# Mutating an antibody Fv against a Roseburia DUF3793 family protein

Target sequence: MSQEVYEMITRLDRERIETHLVVQCAPMISGMKVSNLLNVEKKLAPQMKQVLERSGISYYLLLESEDKATFLVYREDGLKAYLMQDRVCQSMKSFGYESLDLSDVLSRFQKRYADCMEQIAEFPHEMGLLLGYPVEDVEGFIENKGHNYLYAGYWKVYGHVEEKKALFNRYEEARKVLIQLLASGRSVSEMAACYA

Starting Fv: VH: EVQLLESGGGVVQPGGSLRLSCAASGFTFKYSNMNWVRQAPGRGLEWVSAIEAGDSYTYYADSVKGRFTISRDNSKNTLYLQMNSLRAEDTAVYYCAKAKFYGYPFLQAFYIDYWGQGTLVTVSS VL: DIVMTQSPLSLPVTPGEPASISCRSSQSLLGDGGLVGLDWYLQKPGQSPQLLIYLEWDRFSGVPDRFSGSGSGTDFTLKISRVEAEDVGVYYCMQSLQTPYTFGQGTRLEIK

Binder residues are marked HC (heavy chain) or LC (light chain), and unmarked residues belong to the target. Numbering is sequential along each chain. All structures and outcomes were computed, and none was confirmed by experiment.

## The site

In the starting model, CDR-H1 lay along the target's Q119–E122 loop, and CDR-H2 met H147. CDR-H3 reached N39, M117, Q119 and a hydrophobic patch formed by F123, M127 and F141. The light chain touched M1 and made a salt bridge with K68.

## HC T28L, Y57R and Y59W

HC T28 grazed Q119 and I120, while HC Y57 and HC Y59 rested against H147. Once these mutations were made, the binder was predicted to grip far more loosely than the starting design. It could not be placed reliably on the target, so contacts could not explain the loss. All three mutations were dropped.

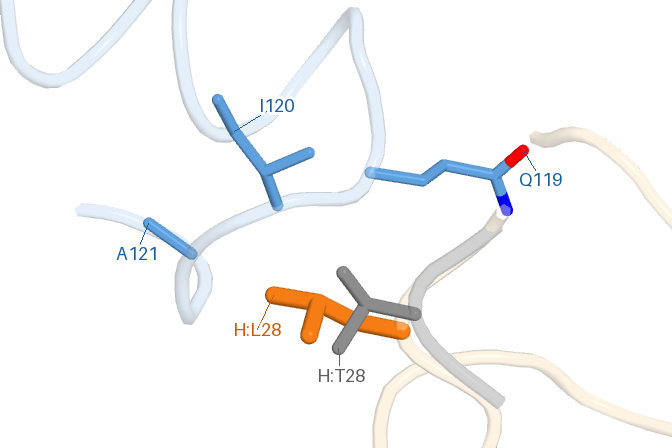
HC T28L, overlaid on the earlier pose near Q119, I120 and A121, with the old side chain gray, the new one orange and target residues blue. The close-ups each come from a single predicted structure, whose polar contacts are dashed; the text follows the consensus of the predictions, so the two can differ.

## HC Y57S and Y102Q

HC Y57 leaned on H147, and HC Y102 hydrogen-bonded to N39. With this pair, predicted binding weakened, and neither was kept. Glutamine preserved the bond to N39, but serine hardly reached H147. Losing the ring beside the histidine was a plausible cost, though it was not tested alone.

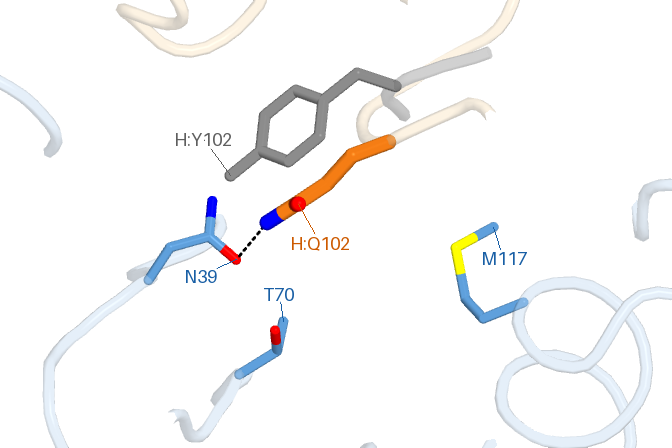
HC Y102Q with N39, T70 and M117.

## HC Y102R

This mutant changed only the tyrosine bonded to N39. Its predicted affinity was similar, so the starting design stayed. Arginine kept the hydrogen bond and also lay against N39, suggesting that a long polar side chain could stand in for the ring.

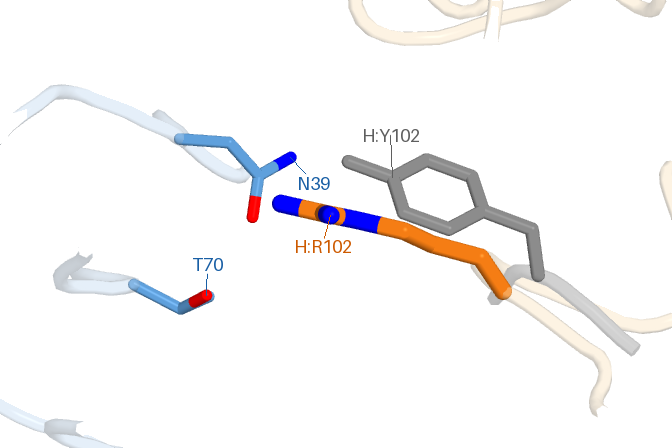
HC Y102R with N39 and T70.

## HC F101P and Y104D

HC F101 only brushed M117, while HC Y104 sat on F123, M127 and F141. The binder bearing both mutations was predicted to stick better and became the best design so far.

The pose shifted. Proline settled against M117 and Q119, and aspartate hydrogen-bonded to Y133 beside L37 and M127. Nearby, HC P105 gained M117 and M127, and the HC G103 backbone bonded to Y113. Proline restricts backbone motion and aspartate accepts hydrogen bonds well, so together they may have reseated the loop.

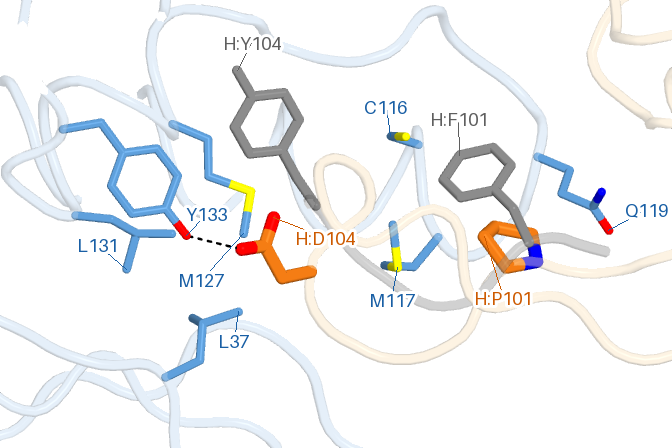
HC Y104D and F101P with L37, M117, Q119, M127 and Y133.

## LC G34L

LC G34, in CDR-L1, made only faint contact with M1. The leucine mutant was predicted to be the stronger binder and was carried forward. Its side chain nestled against V23, Q24 and R175, probably burying helical surface that glycine could not cover. The LC G31 backbone also bonded to M1, although LC E56 lost a salt bridge with R14.

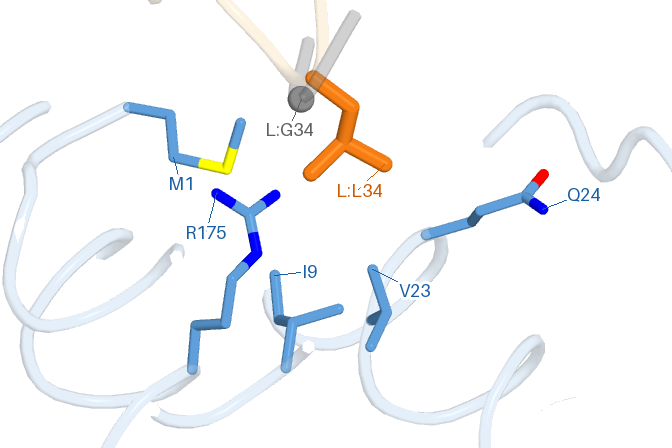
LC G34L with M1, V23, Q24 and R175.

## HC T28V and P101N

HC T28 skimmed Q119 and I120, and HC P101 lay against Q119. This mutant was expected to bind worse than the best design so far and was set aside. Valine gained contact with I120, but asparagine left Q119 and only grazed M117. The loss at HC 101 may have outweighed the gain at HC 28.

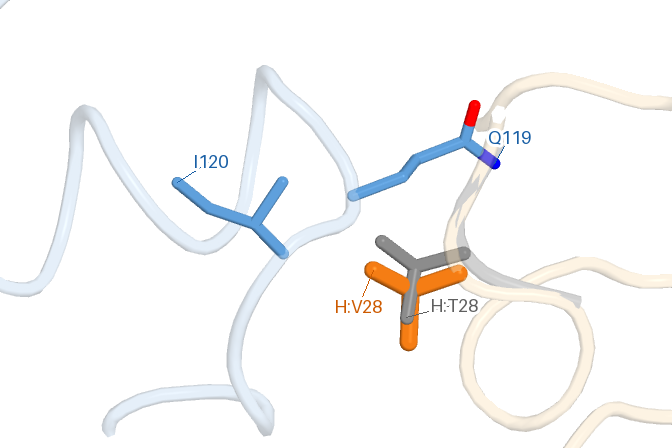
HC T28V with Q119 and I120.

## HC Y31F, HC F106Y and LC D32G

HC Y31 lined the Q119–E122 loop. HC F106 by now occupied the patch of F123, M127, G128, Y133 and F141, and LC D32 touched A152 and G153. Once all three were mutated, the modelled grip tightened, giving a new best design so far.

HC F31 kept the same partners. HC Y106 gave up M127 but added V138, W155 and a hydrogen bond to the D137 backbone, which suited a ring tipped with a hydroxyl. LC G32 made little contact, yet its flexibility may have let LC G33 bond to the G153 backbone. No single mutation could be credited.

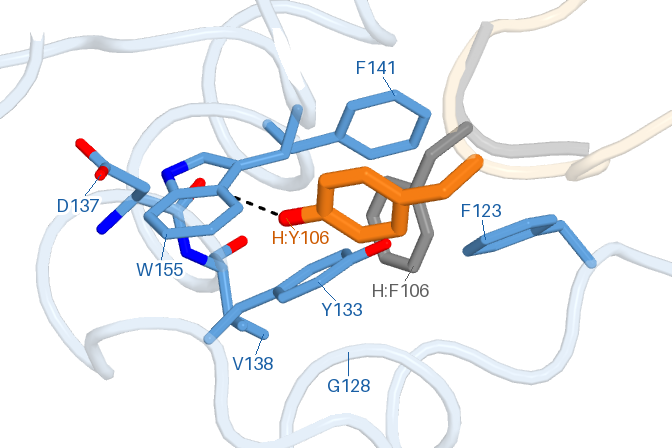
HC F106Y with F123, Y133, D137, V138, F141 and W155.

## HC Y57F, P101D and L107M

HC Y57 contacted H147, HC P101 contacted M117 and Q119, and HC L107 contacted W155. With these mutations, computed binding weakened, and they were discarded. Phenylalanine still met H147, but neither aspartate nor methionine held a lasting contact. HC K100 and HC P105 also lost partners, which pointed to a loosened CDR-H3.

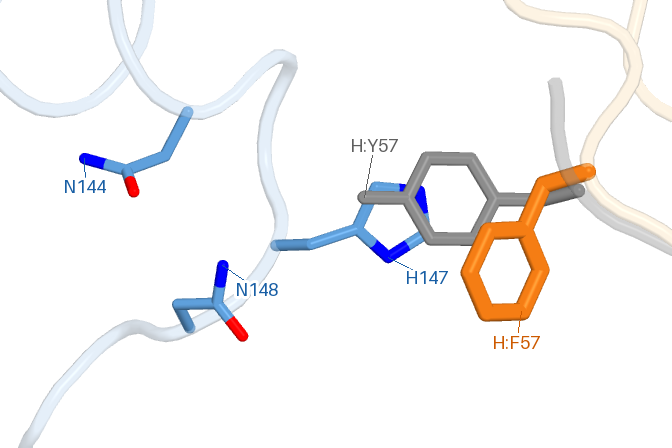
HC Y57F with N144, H147 and N148.

## LC L34M

LC L34 sat against V23 and Q24. The methionine mutant had similar predicted affinity, so leucine stayed. Methionine kept V23 and traded Q24 for M1 and I9, while LC G33 lost its backbone bond to M1. The spot seemed to accept either hydrophobic side chain.

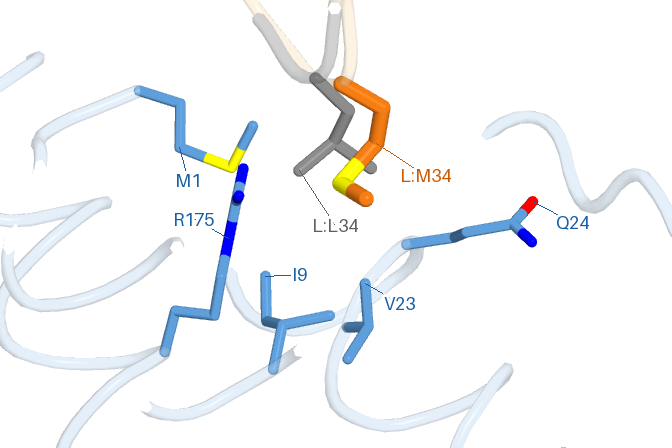
LC L34M with M1, I9, V23 and Q24.

## HC Y102T, LC G32I and LC G33A

HC Y102 now only brushed M117. LC G32 lay lightly by A152 and G153, and LC G33 made backbone hydrogen bonds with M1 and G153. The binder bearing these mutations was predicted to stick worse and was not kept.

Threonine remained marginal, and isoleucine gained G153 and Y154. Alanine, however, lost the backbone bonds, and HC P105 left Y113 and M117. CDR-L1 may have needed conformations that glycine reaches most easily.

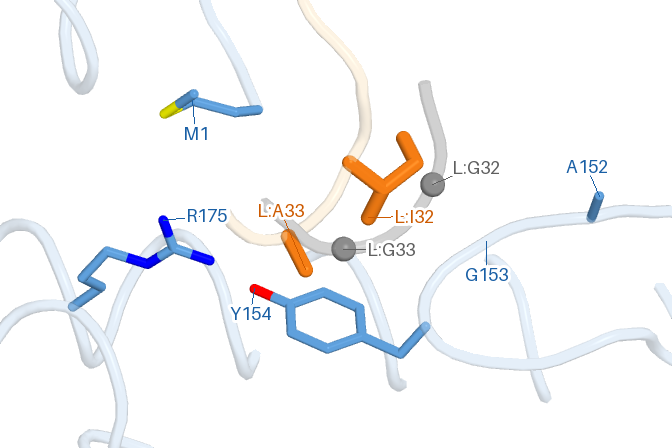
LC G32I and G33A with M1, A152, G153, Y154 and R175.

## HC D104W

HC D104 hydrogen-bonded to Y133. The tryptophan mutant was predicted to be the weaker binder by a wide margin, and aspartate was retained. The large ring reached L37, F123 and M127, but the bond to Y133 vanished, and HC K100, HC P101 and HC P105 each lost contact. Added bulk had probably displaced the loop, consistent with the earlier gain when tyrosine here was replaced.

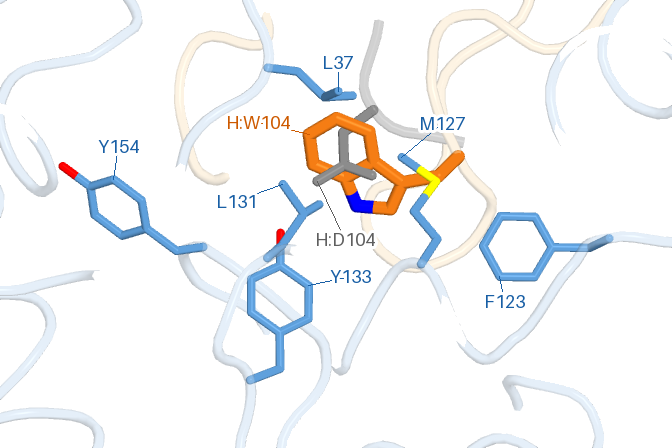
HC D104W with L37, F123, M127 and Y133.

## HC P101A, HC G103S and LC E56D

HC P101 rested on M117 and Q119, HC G103 grazed M117, and LC E56 both lay against and hydrogen-bonded to Y6. This mutant was expected to bind about equally, so the best design so far stood.

Alanine gave up most of proline's contact, and aspartate kept only the bond to Y6. Serine bonded to N39 and, through its backbone, to Y113. Gains and losses may have cancelled.

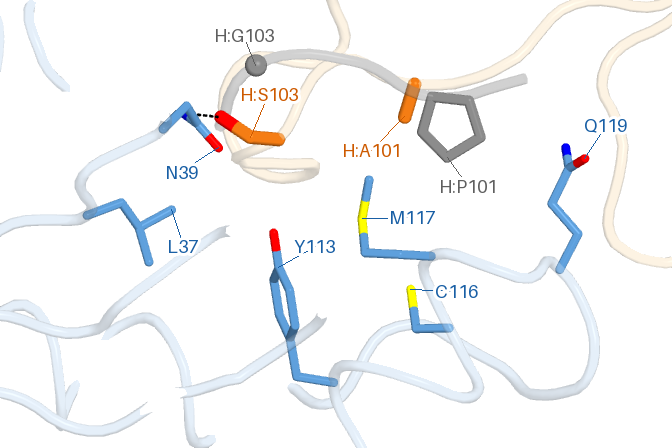
HC G103S and P101A with N39, Y113, M117 and Q119.

## LC L30I, G31L and Y54D

LC L30 touched M1, Q3 and Y6, and LC G31 bonded to the M1 backbone. LC Y54, a framework residue, hydrogen-bonded to K68. Once these were mutated, the predicted grip was far looser, and the mutant was dropped.

Isoleucine lost Q3, and leucine lost the bond to M1. Aspartate, despite its complementary charge, formed no stable contact with K68, perhaps because it was too short. CDR-H3 contacts slipped too, and the damage could not be assigned to one mutation.

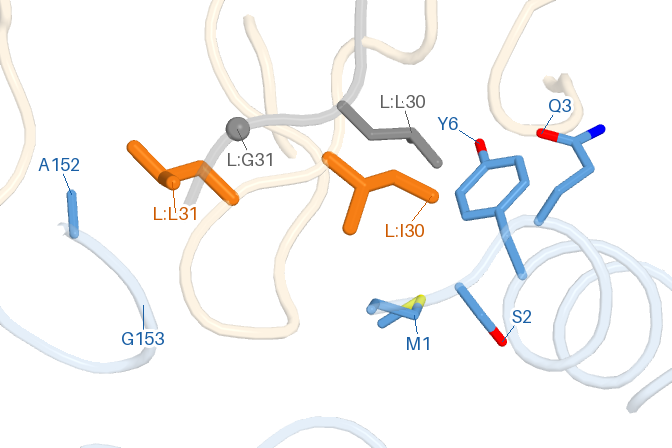
LC L30I and G31L with M1, Q3, Y6, A152 and G153.

## HC F31Y and G103L

HC F31 ran along Q119–E122, and HC G103 lightly touched M117. With this pair, predicted binding weakened, and neither was adopted. The restored tyrosine had the same partners as phenylalanine. Leucine pressed against N39 and bonded to Y113 through its backbone, but HC P105 lost Y113, and the light chain lost hydrogen bonds to K68.

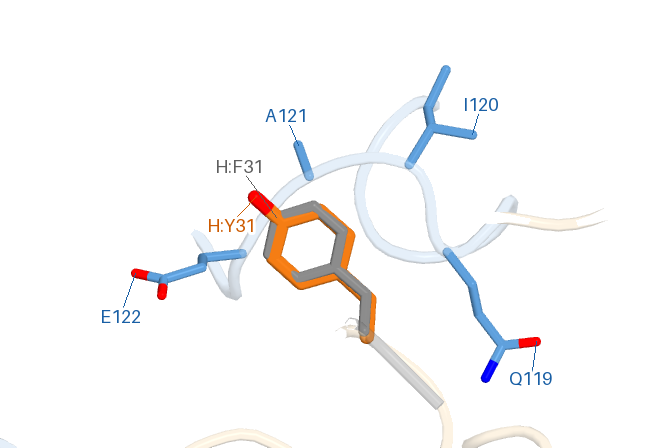
HC F31Y with Q119, I120, A121 and E122.

## HC G54E and G103L

HC G54 had no consistent target partner, and HC G103 again started out grazing M117. Predicted affinity was lower, so the best design so far was unchanged. Glutamate scarcely reached K145. Leucine once more met N39, while HC P105 lost Y113 and LC Y54 lost K68. The repeated pattern suggested that leucine was too bulky where serine had been tolerated, though neither was tested alone.

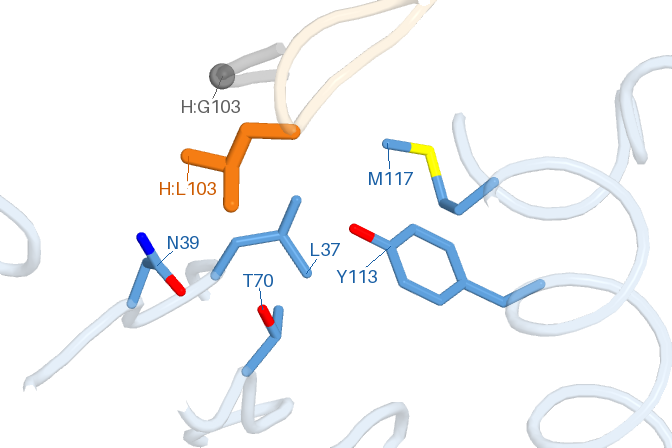
HC G103L with L37, N39, T70, Y113 and M117.

## The final design

The best design overall carried HC Y31F, F101P, Y104D and F106Y, with LC D32G and G34L. It was predicted to bind far better than the starting design, with a confidently modelled interface.

Final Fv: VH: EVQLLESGGGVVQPGGSLRLSCAASGFTFKFSNMNWVRQAPGRGLEWVSAIEAGDSYTYYADSVKGRFTISRDNSKNTLYLQMNSLRAEDTAVYYCAKAKPYGDPYLQAFYIDYWGQGTLVTVSS VL: DIVMTQSPLSLPVTPGEPASISCRSSQSLLGGGLLVGLDWYLQKPGQSPQLLIYLEWDRFSGVPDRFSGSGSGTDFTLKISRVEAEDVGVYYCMQSLQTPYTFGQGTRLEIK

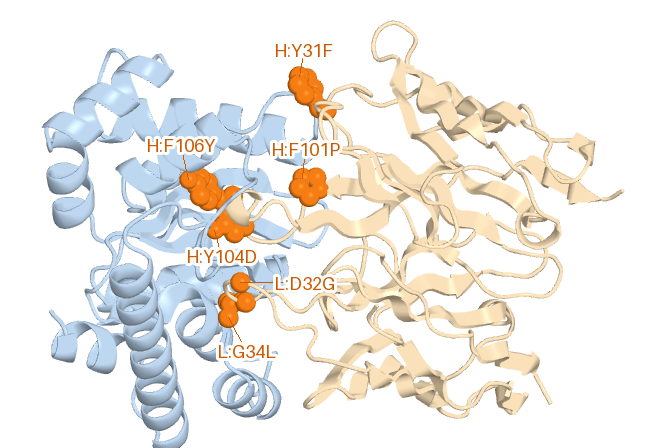
The final complex, with the target pale blue, the binder pale orange and side chains that differ from the start as orange spheres.

## What this target wants

The predictions favored a closely fitted CDR-H3. Proline at HC 101 met M117 and Q119, a small hydrogen-bond acceptor at HC 104 met Y133, and HC P105 covered Y113, M117, F123 and M127. Tyrosine at HC 106 filled the aromatic patch and bonded to the D137 backbone, while HC L107 lay against W155. On either side, the favored design kept aromatic rings at HC 31, along Q119–E122, and at HC 57, against H147. HC 102 was more permissive, accepting arginine in the starting pose.

In the light chain, the predictions favored leucine or methionine at LC 34 beside V23, and glycines at LC 31–33, where the backbone bonded to M1 and G153. LC L30 and LC E56 engaged Y6, and LC Y54 and LC D58 held K68.

They argued most directly against a large ring at HC 104. Evidence from combined mutations also discouraged bulk at HC 103, asparagine or aspartate at HC 101, and replacing the CDR-L1 glycines. A side chain's own new contacts often brought no predicted benefit when its neighbors lost theirs.